The starting design is a 66-residue helical minibinder set against riboflavin synthase from Archaeoglobus fulgidus. Its second helix lies along a helical patch of the target, with the first helix and the N-terminal loop alongside. All structures and outcomes here are computed predictions, and none comes from an assay.

Target sequence: MKIGIADTTFSRINMGKIAIDELRKISSIPYERYTVPGIKDLPIAAKKLLEEKGCDIVITLGWVGGTQKDMLSYIVLSMGLVIVQLMTNKHVIDVTIHEDEAEDEKTLMMVAENRVREHVRNAVDLLVNPKRLQKLAGTGQRQGYPDVGPILK

Starting binder: SNHIPPPVMSALLSRLRPAIEETRKLKRESGDVEFYSSLEQKLRVYLEELAKVSEDAQALYDELFG

Folding the sequences together gives this model.
């Protein structure tokens, strides 16, 4: 098994490093890293990792500003990732940090750190421990923010 | 590559058309030809890949890029 890690130079956080550090802590599954200029380039990177580099799942690590250009770029990313998954029948986990989801850079770093690490765990669980995901169903899991628990009634 | 069911293909194409049209509109309105041409080229590639397995995708490609 192999995990693909696709990241960008546009990102202001080295999320690829965070992902590799987390993967090494929790699994022996090897990885292949592929760095591209921007999020609009991530769907091709994911496709190459899945089809040419022997990856069984890909984590894409994107960074989106608050501008109209950034919003359109994120739409292009999202469409591309859906198409890649449907054509390859393999998961691509979209990990995207939006600059406007936190009020300051320190908080944004904490969100990014947690979201990347939690999604690396999700990628590993999808490959080798799907029962853990089933056990967590309905528990209100979040990435980048505290878990919110199940809806109580 | 995998078979994409016709209803899923139809949904994909119904999203690609307005995305391409909006990108072209913003290219004209903003004047940032290089940026929006790069986005349009990505959307063109998506449609080209779908056209390999869909006549409807090929027809849309011919309409928008032919």
């Amino acid at each position: 098994m192999k995990i693909g890690i696709a990241d960008t130079t546009f990102s202001r956080i080295n999320m690829g490093k965070i992902a590799i550090d987390e993967l090494r802590k929790i699994s022996s599954i090897p990885y292949e890293r592929y760095t591209v200029p921007g999020i609009k380039d991530l769907p091709i990177a994911a496709k190459k990792l899945l089809e040419e580099k022997g990856c069984d799942i890909v984590i894409t690590l994107g960074w989106v500003g608050g501008t109209q250009k950034d919003m359109l770029s994120y739409i292009v990313l999202s469409m591309g990732l859906v198409i890649v998954q449907l054509m390859t029948n393999k998961h691509v986990i979209d990990v995207t940090i939006h600059e406007d989801e936190a009020e300051d850079e320190k908080t944004l770093m904490m969100v990014a750190e947690n979201r990347v690490r939690e999604h690396v765990r999700n990628a590993v669980d999808l490959l080798v421990n799907p029962k853990r995901l089933q056990k967590l169903a309905g528990t209100g899991q979040r990435q980048g923010y505290p878990d919110v628990g199940p809806i109580l009634k | 590559s995998n078979h994409i069911p016709p209803p899923v293909m139809s949904a994909l194409l119904s999203r690609l058309r307005p995305a391409i049209e909006e990108t072209r509109k913003l290219k004209r309105e903003s004047g940032d030809v290089e940026f929006y041409s790069s986005l349009e080229q990505k959307l063109r590639v998506y449609l080209e890949e779908l056209a390999k397995v869909s006549e409807d995708a090929q027809a849309l490609y011919d309409e928008l890029f032919g």

On the binder's second helix, Leu39, Leu43, Tyr46 and Leu50 cover a greasy strip that includes the target's Leu72, Val76, Met79 and Ile83. The binder's Leu12, Leu16 and Ala19 meet that strip from the first helix. At the edges, binder Asp32 and Lys42 form salt bridges with target Lys69 and Asp41. This design is the current lead until a variant beats it.

The first variant is Y46L, and the predicted verdict is strongly destabilizing for binding. The binder's Tyr46 rests on the target's Pro43, Val76, Met79, Gly80 and Ile83, and hydrogen bonds to the backbone of Val76. With leucine, no reliable pose emerges. Glycine leaves room on a helix surface, and a flat ring probably fills it in a way that a shorter, branched side chain without a hydroxyl cannot.

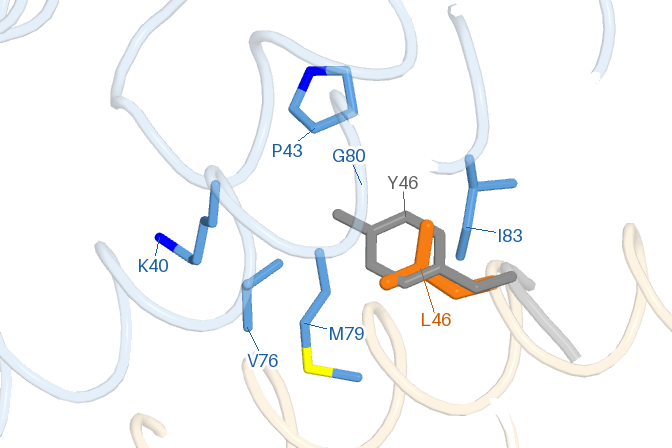
Y46L beside target Val76, Met79, Gly80 and Ile83, with the old side chain gray, the new one orange and the target's residues blue. Here and below, any dashes link polar atoms that lie close in one sampled model; the text goes by what most predictions agree on, which may be fewer bonds.

The thing to know about I4Y/L16W/L39A/L50I is that it sharply weakens the predicted interaction. All four binder positions touch the target in the current lead, and the variant has no convincing placement. Alanine may leave a gap where Leu39 covered the target's Leu72 and Val76, and the new rings may crowd their sites, but the effects cannot be separated.

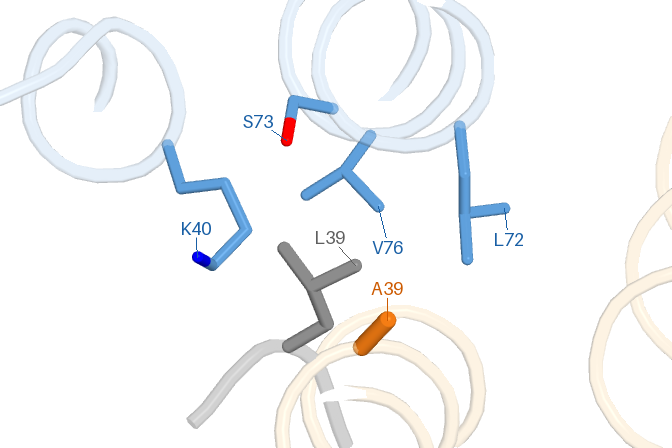
L39A with target Lys40, Leu72, Ser73 and Val76.

Assuming the binder acquires A19S, the complex is expected to be less stable. Serine touches the target's Met79 just as alanine did. Elsewhere, binder Glu49 gains a salt bridge to target Lys47, while binder Leu39 loses target Leu72. A hydroxyl with no extra carbon may be a poor trade beside methionine.

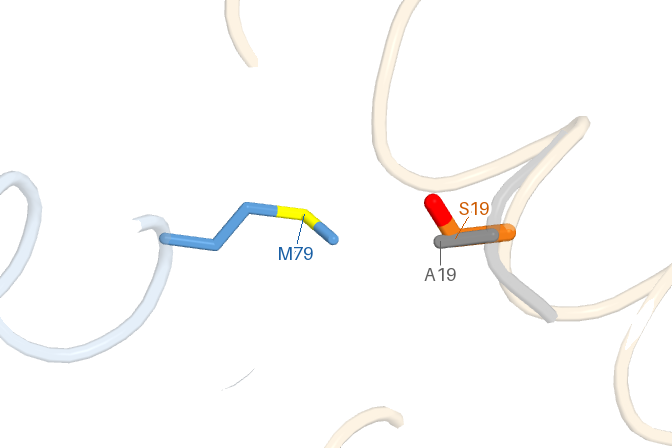
A19S next to target Met79.

When the binder is altered by S1A/A19G/L39H/K42R, its modelled grip loosens greatly, and no dependable pose remains. Histidine puts a polar ring where leucine met the target's Leu72 and Val76, and glycine tends to destabilize a helix. Either could contribute, as could the other substitutions.

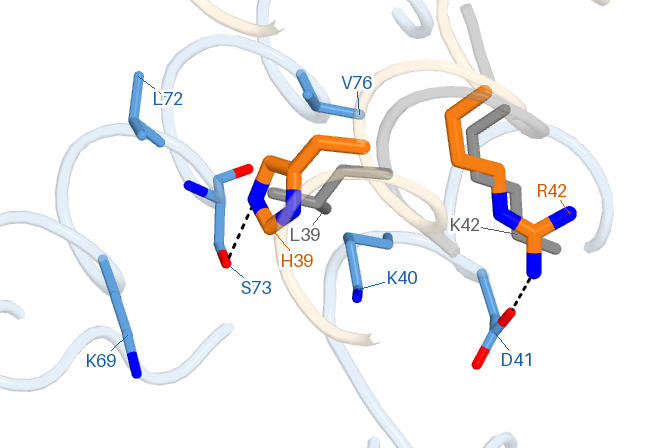
L39H and K42R near target Lys40, Asp41, Leu72 and Val76.

Were the binder to take on L43E, the predicted result would be a large loss of binding. Its Leu43 sits against the target's Val76, and the glutamate variant cannot be placed with confidence. The likely cost is burying a charge against a side chain that offers it no partner.

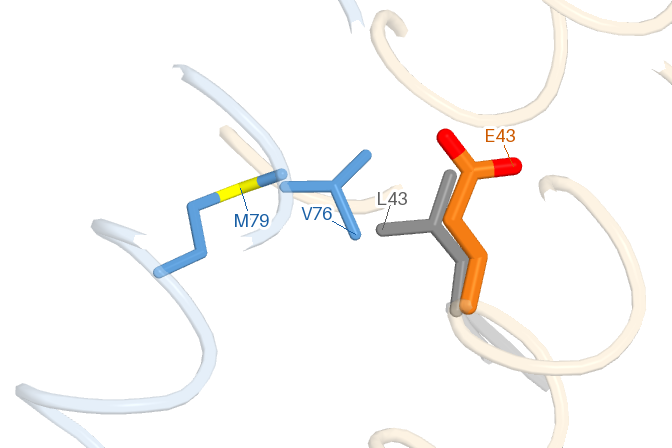
L43E facing target Val76 and Met79.

The binder bearing I4S/S38D/K42I/Y46R falls far short of the current lead in predicted binding, with no trustworthy pose. It gives up the side chains that touched the target's Leu86 and paired with its Asp41, and it replaces the central tyrosine with a charge. Given Y46L, that last change is a natural suspect, though it is not isolated here.

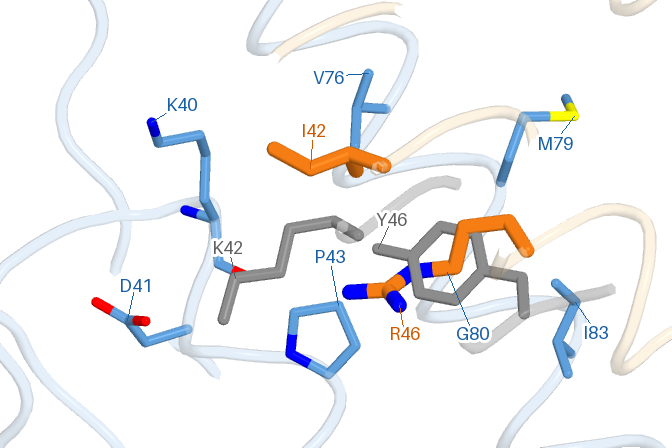
Y46R and K42I with target Lys40, Asp41, Val76, Met79 and Ile83.

Next comes P18A/K42Q/V45I/L47V, and the computed verdict is stabilizing for binding. Binder Gln42 trades the lysine's salt bridge with target Asp41 for a hydrogen bond to the backbone of target Lys40 and contact with Val76. The other three positions make no lasting contact with the target, though removing a proline may steady the first helix. Elsewhere, binder Leu16, Glu49 and Leu50 pick up target Ile83, Lys47 and Met87, respectively, while binder Tyr36 and Leu39 ease off target Lys69 and Lys40. The credit belongs to the set, and all four substitutions carry forward in the new lead.

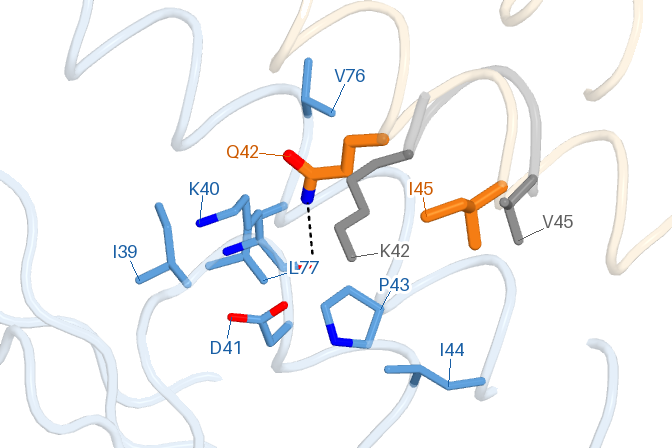
K42Q and V45I near target Lys40, Asp41, Pro43 and Val76.

L12F/Y46D greatly weakens the predicted interaction. Binder Phe12 reaches further than leucine did, adding the target's Met79 and Val82 to Ile83. But Asp46 keeps only Ile83 from the tyrosine's broad footprint and loses the backbone hydrogen bond, and binder Leu16 slips off Ile83. Whatever phenylalanine offers is probably swamped by a short, charged residue at the center.

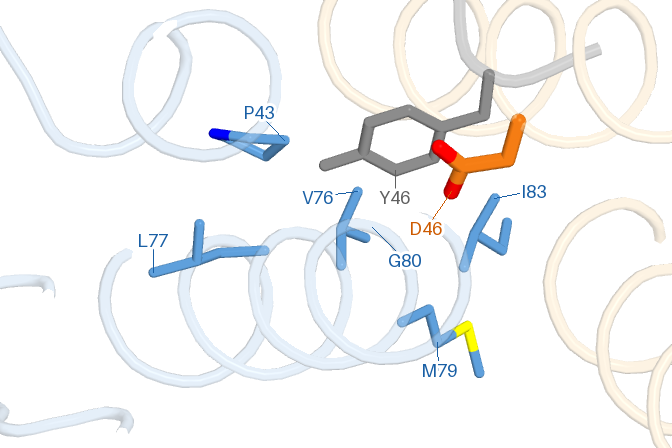
Y46D with target Pro43, Val76, Met79, Gly80 and Ile83.

With S38W, the complex is expected to be much less stable. The binder's Ser38 only grazes the target's Lys40, whereas tryptophan lies against it, and binder Phe35 gains target Leu72. These contacts do not explain the loss, and they show that more contact need not mean better predicted binding.

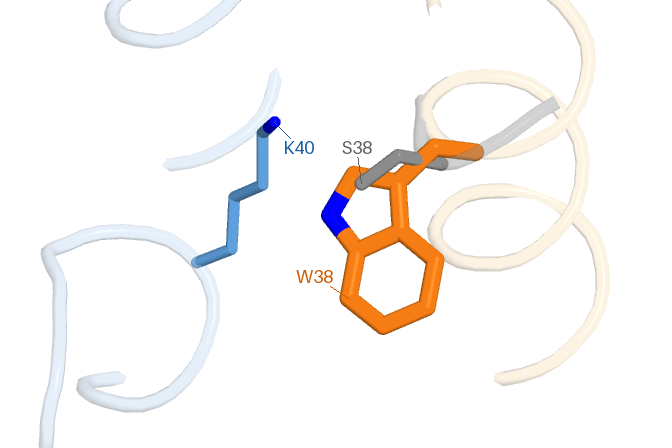
S38W beside target Lys40.

Altering the binder by I4T/D32E/F35L/L39F loosens its modelled hold severely and leaves its position uncertain. In the current lead, binder Ile4 touches target Leu86 and Met87, Asp32 and Phe35 engage target Lys69, and Leu39 covers target Leu72 and Val76. The substitutions broadly preserve chemical character, so shape and reach may matter at one or more of these sites.

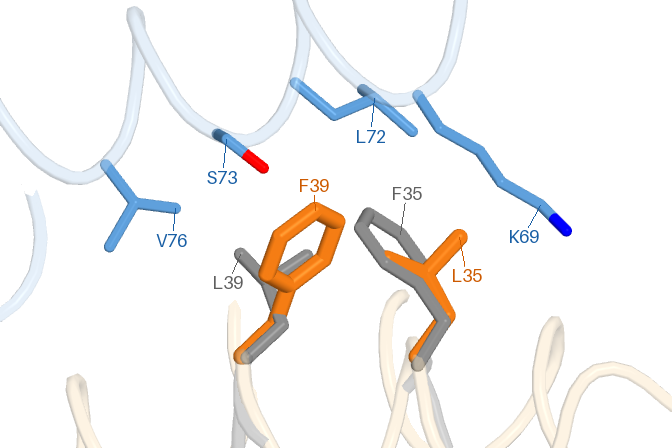
L39F and F35L, laid onto the earlier design's pose, with target Lys69, Leu72 and Val76.

Were the binder to adopt L12Y/A19G/Y36L/L50A, a large loss of binding would be expected. No credible pose is found. Alanine shortens the side chain that covered the target's Ile83 and Met87, glycine removes the methyl beside its Met79, and tyrosine brings bulk and a hydroxyl toward its Ile83. The blame cannot be assigned to any one change.

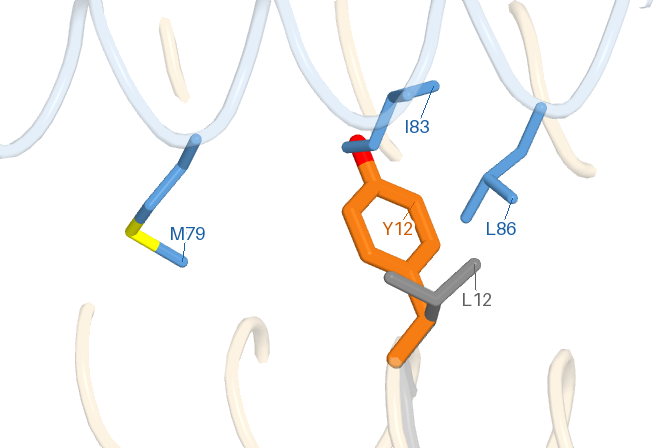
L12Y, laid onto the earlier design's pose, near target Met79, Ile83 and Leu86.

The binder bearing A19T outperforms the current lead in predicted binding. Threonine keeps the contact with target Met79. Binder Arg15 now reaches Met79 too, and Tyr36 returns to target Lys69, while Leu16 loses target Ile83. Threonine is serine plus a methyl group, so the extra carbon may suit the methionine, although serine was tried in an earlier background. A19T is carried forward.

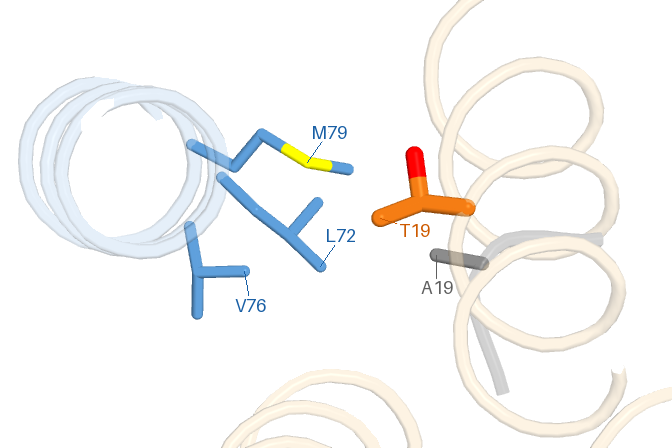
A19T with target Leu72, Val76 and Met79.

For Y61A, the predicted verdict is roughly neutral for binding. Position 61 lies on the binder's third helix, and neither residue there holds a contact with the target. Binder Glu49 loses its touch on target Met87, apparently at little cost. The current lead keeps its tyrosine.

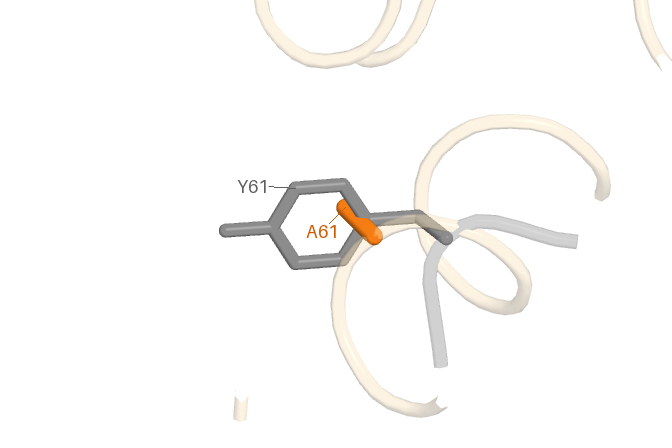
Y61A, with no target residue close enough to be drawn.

What matters about P7E/T19Q is that it strengthens the predicted interaction. Binder Gln19 stays on target Met79, and Leu16 regains target Ile83 as Arg15 eases off Met79. Glutamine's methylene groups could lie against methionine while its amide stays near water. Position 7 has no steady contact before or after, but glutamate may affect how the first helix begins, so neither substitution earns sole credit. Both enter the current lead.

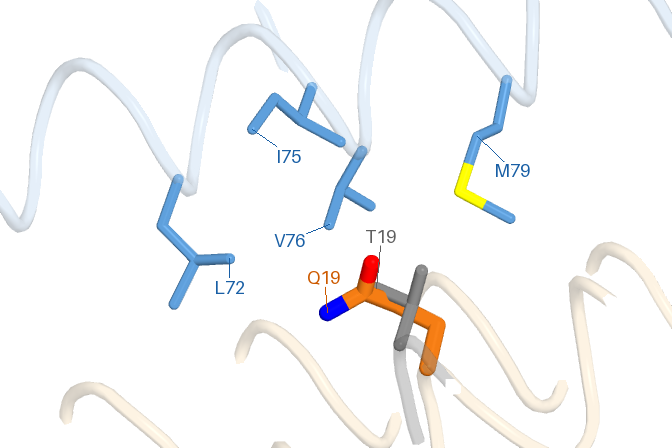
T19Q with target Leu72, Ile75, Val76 and Met79.

If the binder acquires L16K, the modelled complex becomes far less stable. Its Leu16 lies against the target's Met79 and Ile83, and with lysine no firm pose is found. A long, charged side chain is probably hard to accommodate against these nonpolar residues.

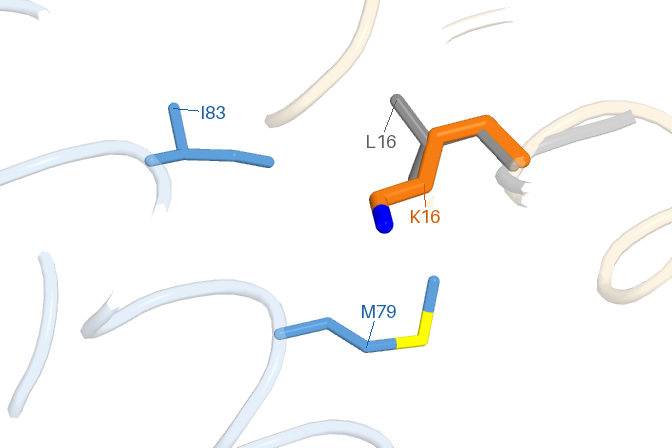
L16K, laid onto the earlier design's pose, with target Met79 and Ile83.

The binder altered by L16T keeps about the same predicted grip. Threonine just brushes the target's Met79 and no longer reaches Ile83, while binder Leu12 shifts from target Ile83 to Leu86. Leucine's contacts thus seem dispensable, suggesting that lysine's trouble is its charge or length. The current lead retains Leu16.

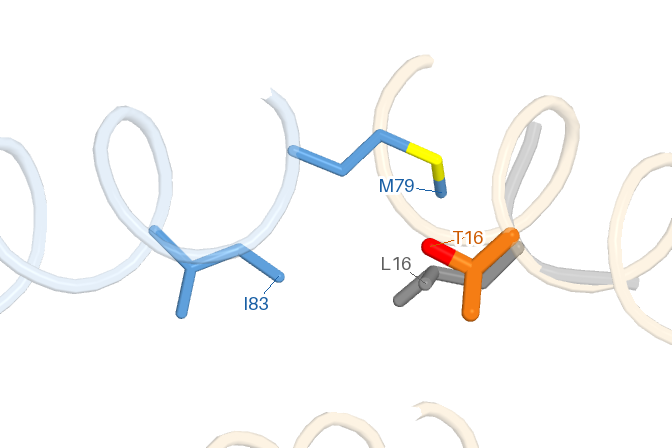
L16T beside target Met79 and Ile83.

Taking on P5S/A11I/R15M/Q42T would bring a loss of predicted binding. Binder Thr42 keeps target Val76 but loses Lys40, perhaps because it is shorter than glutamine. Binder Leu43 also loses target Met79, while Leu12 gains target Leu86. Binder Met15 skims Met79 much as arginine did, and positions 5 and 11 stay clear of the target. Position 42 is a plausible but unproven cause.

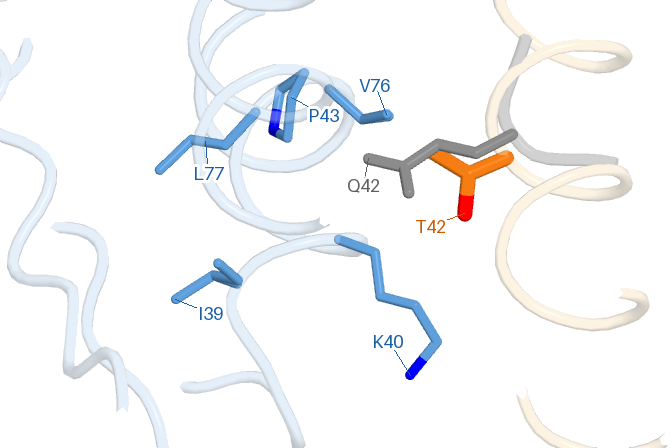
Q42T with target Lys40, Pro43 and Val76.

The binder bearing I4Y/Q19Y/L39W/Y46M trails the current lead by a wide margin in predicted binding and has no settled pose. Large rings replace side chains that met the target's Leu86, Met79 and Leu72, while methionine can supply neither the central tyrosine's ring nor its hydroxyl. Crowding and lost contacts could both contribute.

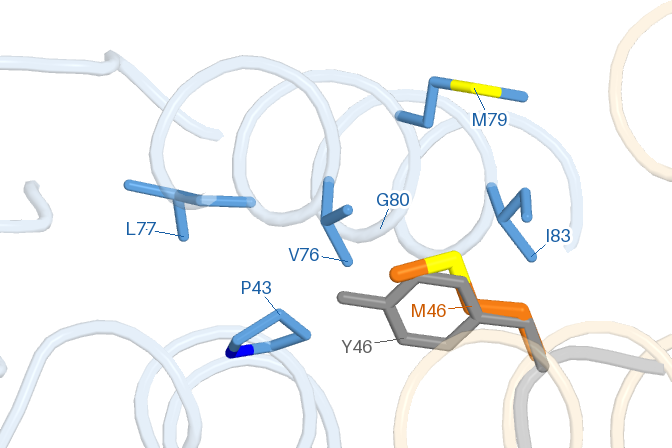
Y46M with target Pro43, Val76, Met79, Gly80 and Ile83.

The best design overall is the one reached with P7E/T19Q. Relative to the start it carries P7E/P18A/A19Q/K42Q/V45I/L47V, and it is predicted to bind far better, with a confidently modelled interface.

Final binder: SNHIPPEVMSALLSRLRAQIEETRKLKRESGDVEFYSSLEQQLRIYVEELAKVSEDAQALYDELFG

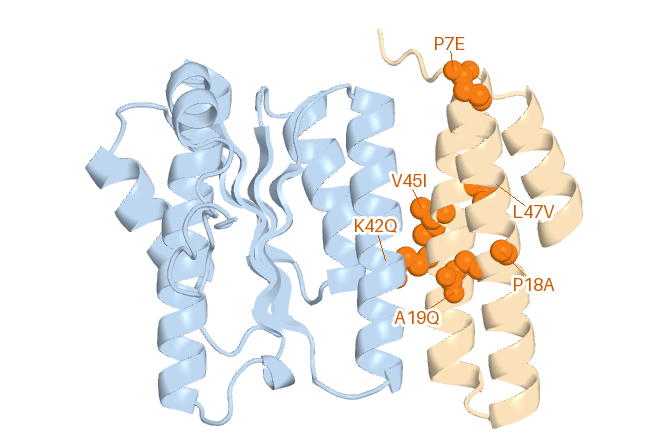
The final complex, with the target pale blue, the binder pale orange and the side chains that differ from the start as orange spheres.

For this target, the predictions favor a helix that covers the nonpolar strip from Leu72 to Met87. At its center, they favor tyrosine at binder position 46, spanning the target's Pro43, Met79, Gly80 and Ile83 and hydrogen bonding to the backbone of Val76. Beside it, they favor leucine over glutamate at binder position 43. Binder Leu39 and Leu50 extend that cover, and Ile4 and Leu12 add to it. Every variant replacing these four fares badly, though always with other substitutions present.

Near the target's Met79, binder position 19 does well with threonine, or with glutamine alongside Glu7, and less well with serine. Binder position 16 accepts leucine or threonine. Polar groups suit the rim, where binder Asp32 and Glu49 pair with target Lys69 and Lys47, and Ser38 hydrogen bonds to target Lys40. Binder Gln42, which arrived as part of a set, lies against target Lys40 and Val76. The predictions argue against replacing Tyr46, putting tryptophan at binder position 38, or pushing a charge into the nonpolar strip from binder position 16 or 43.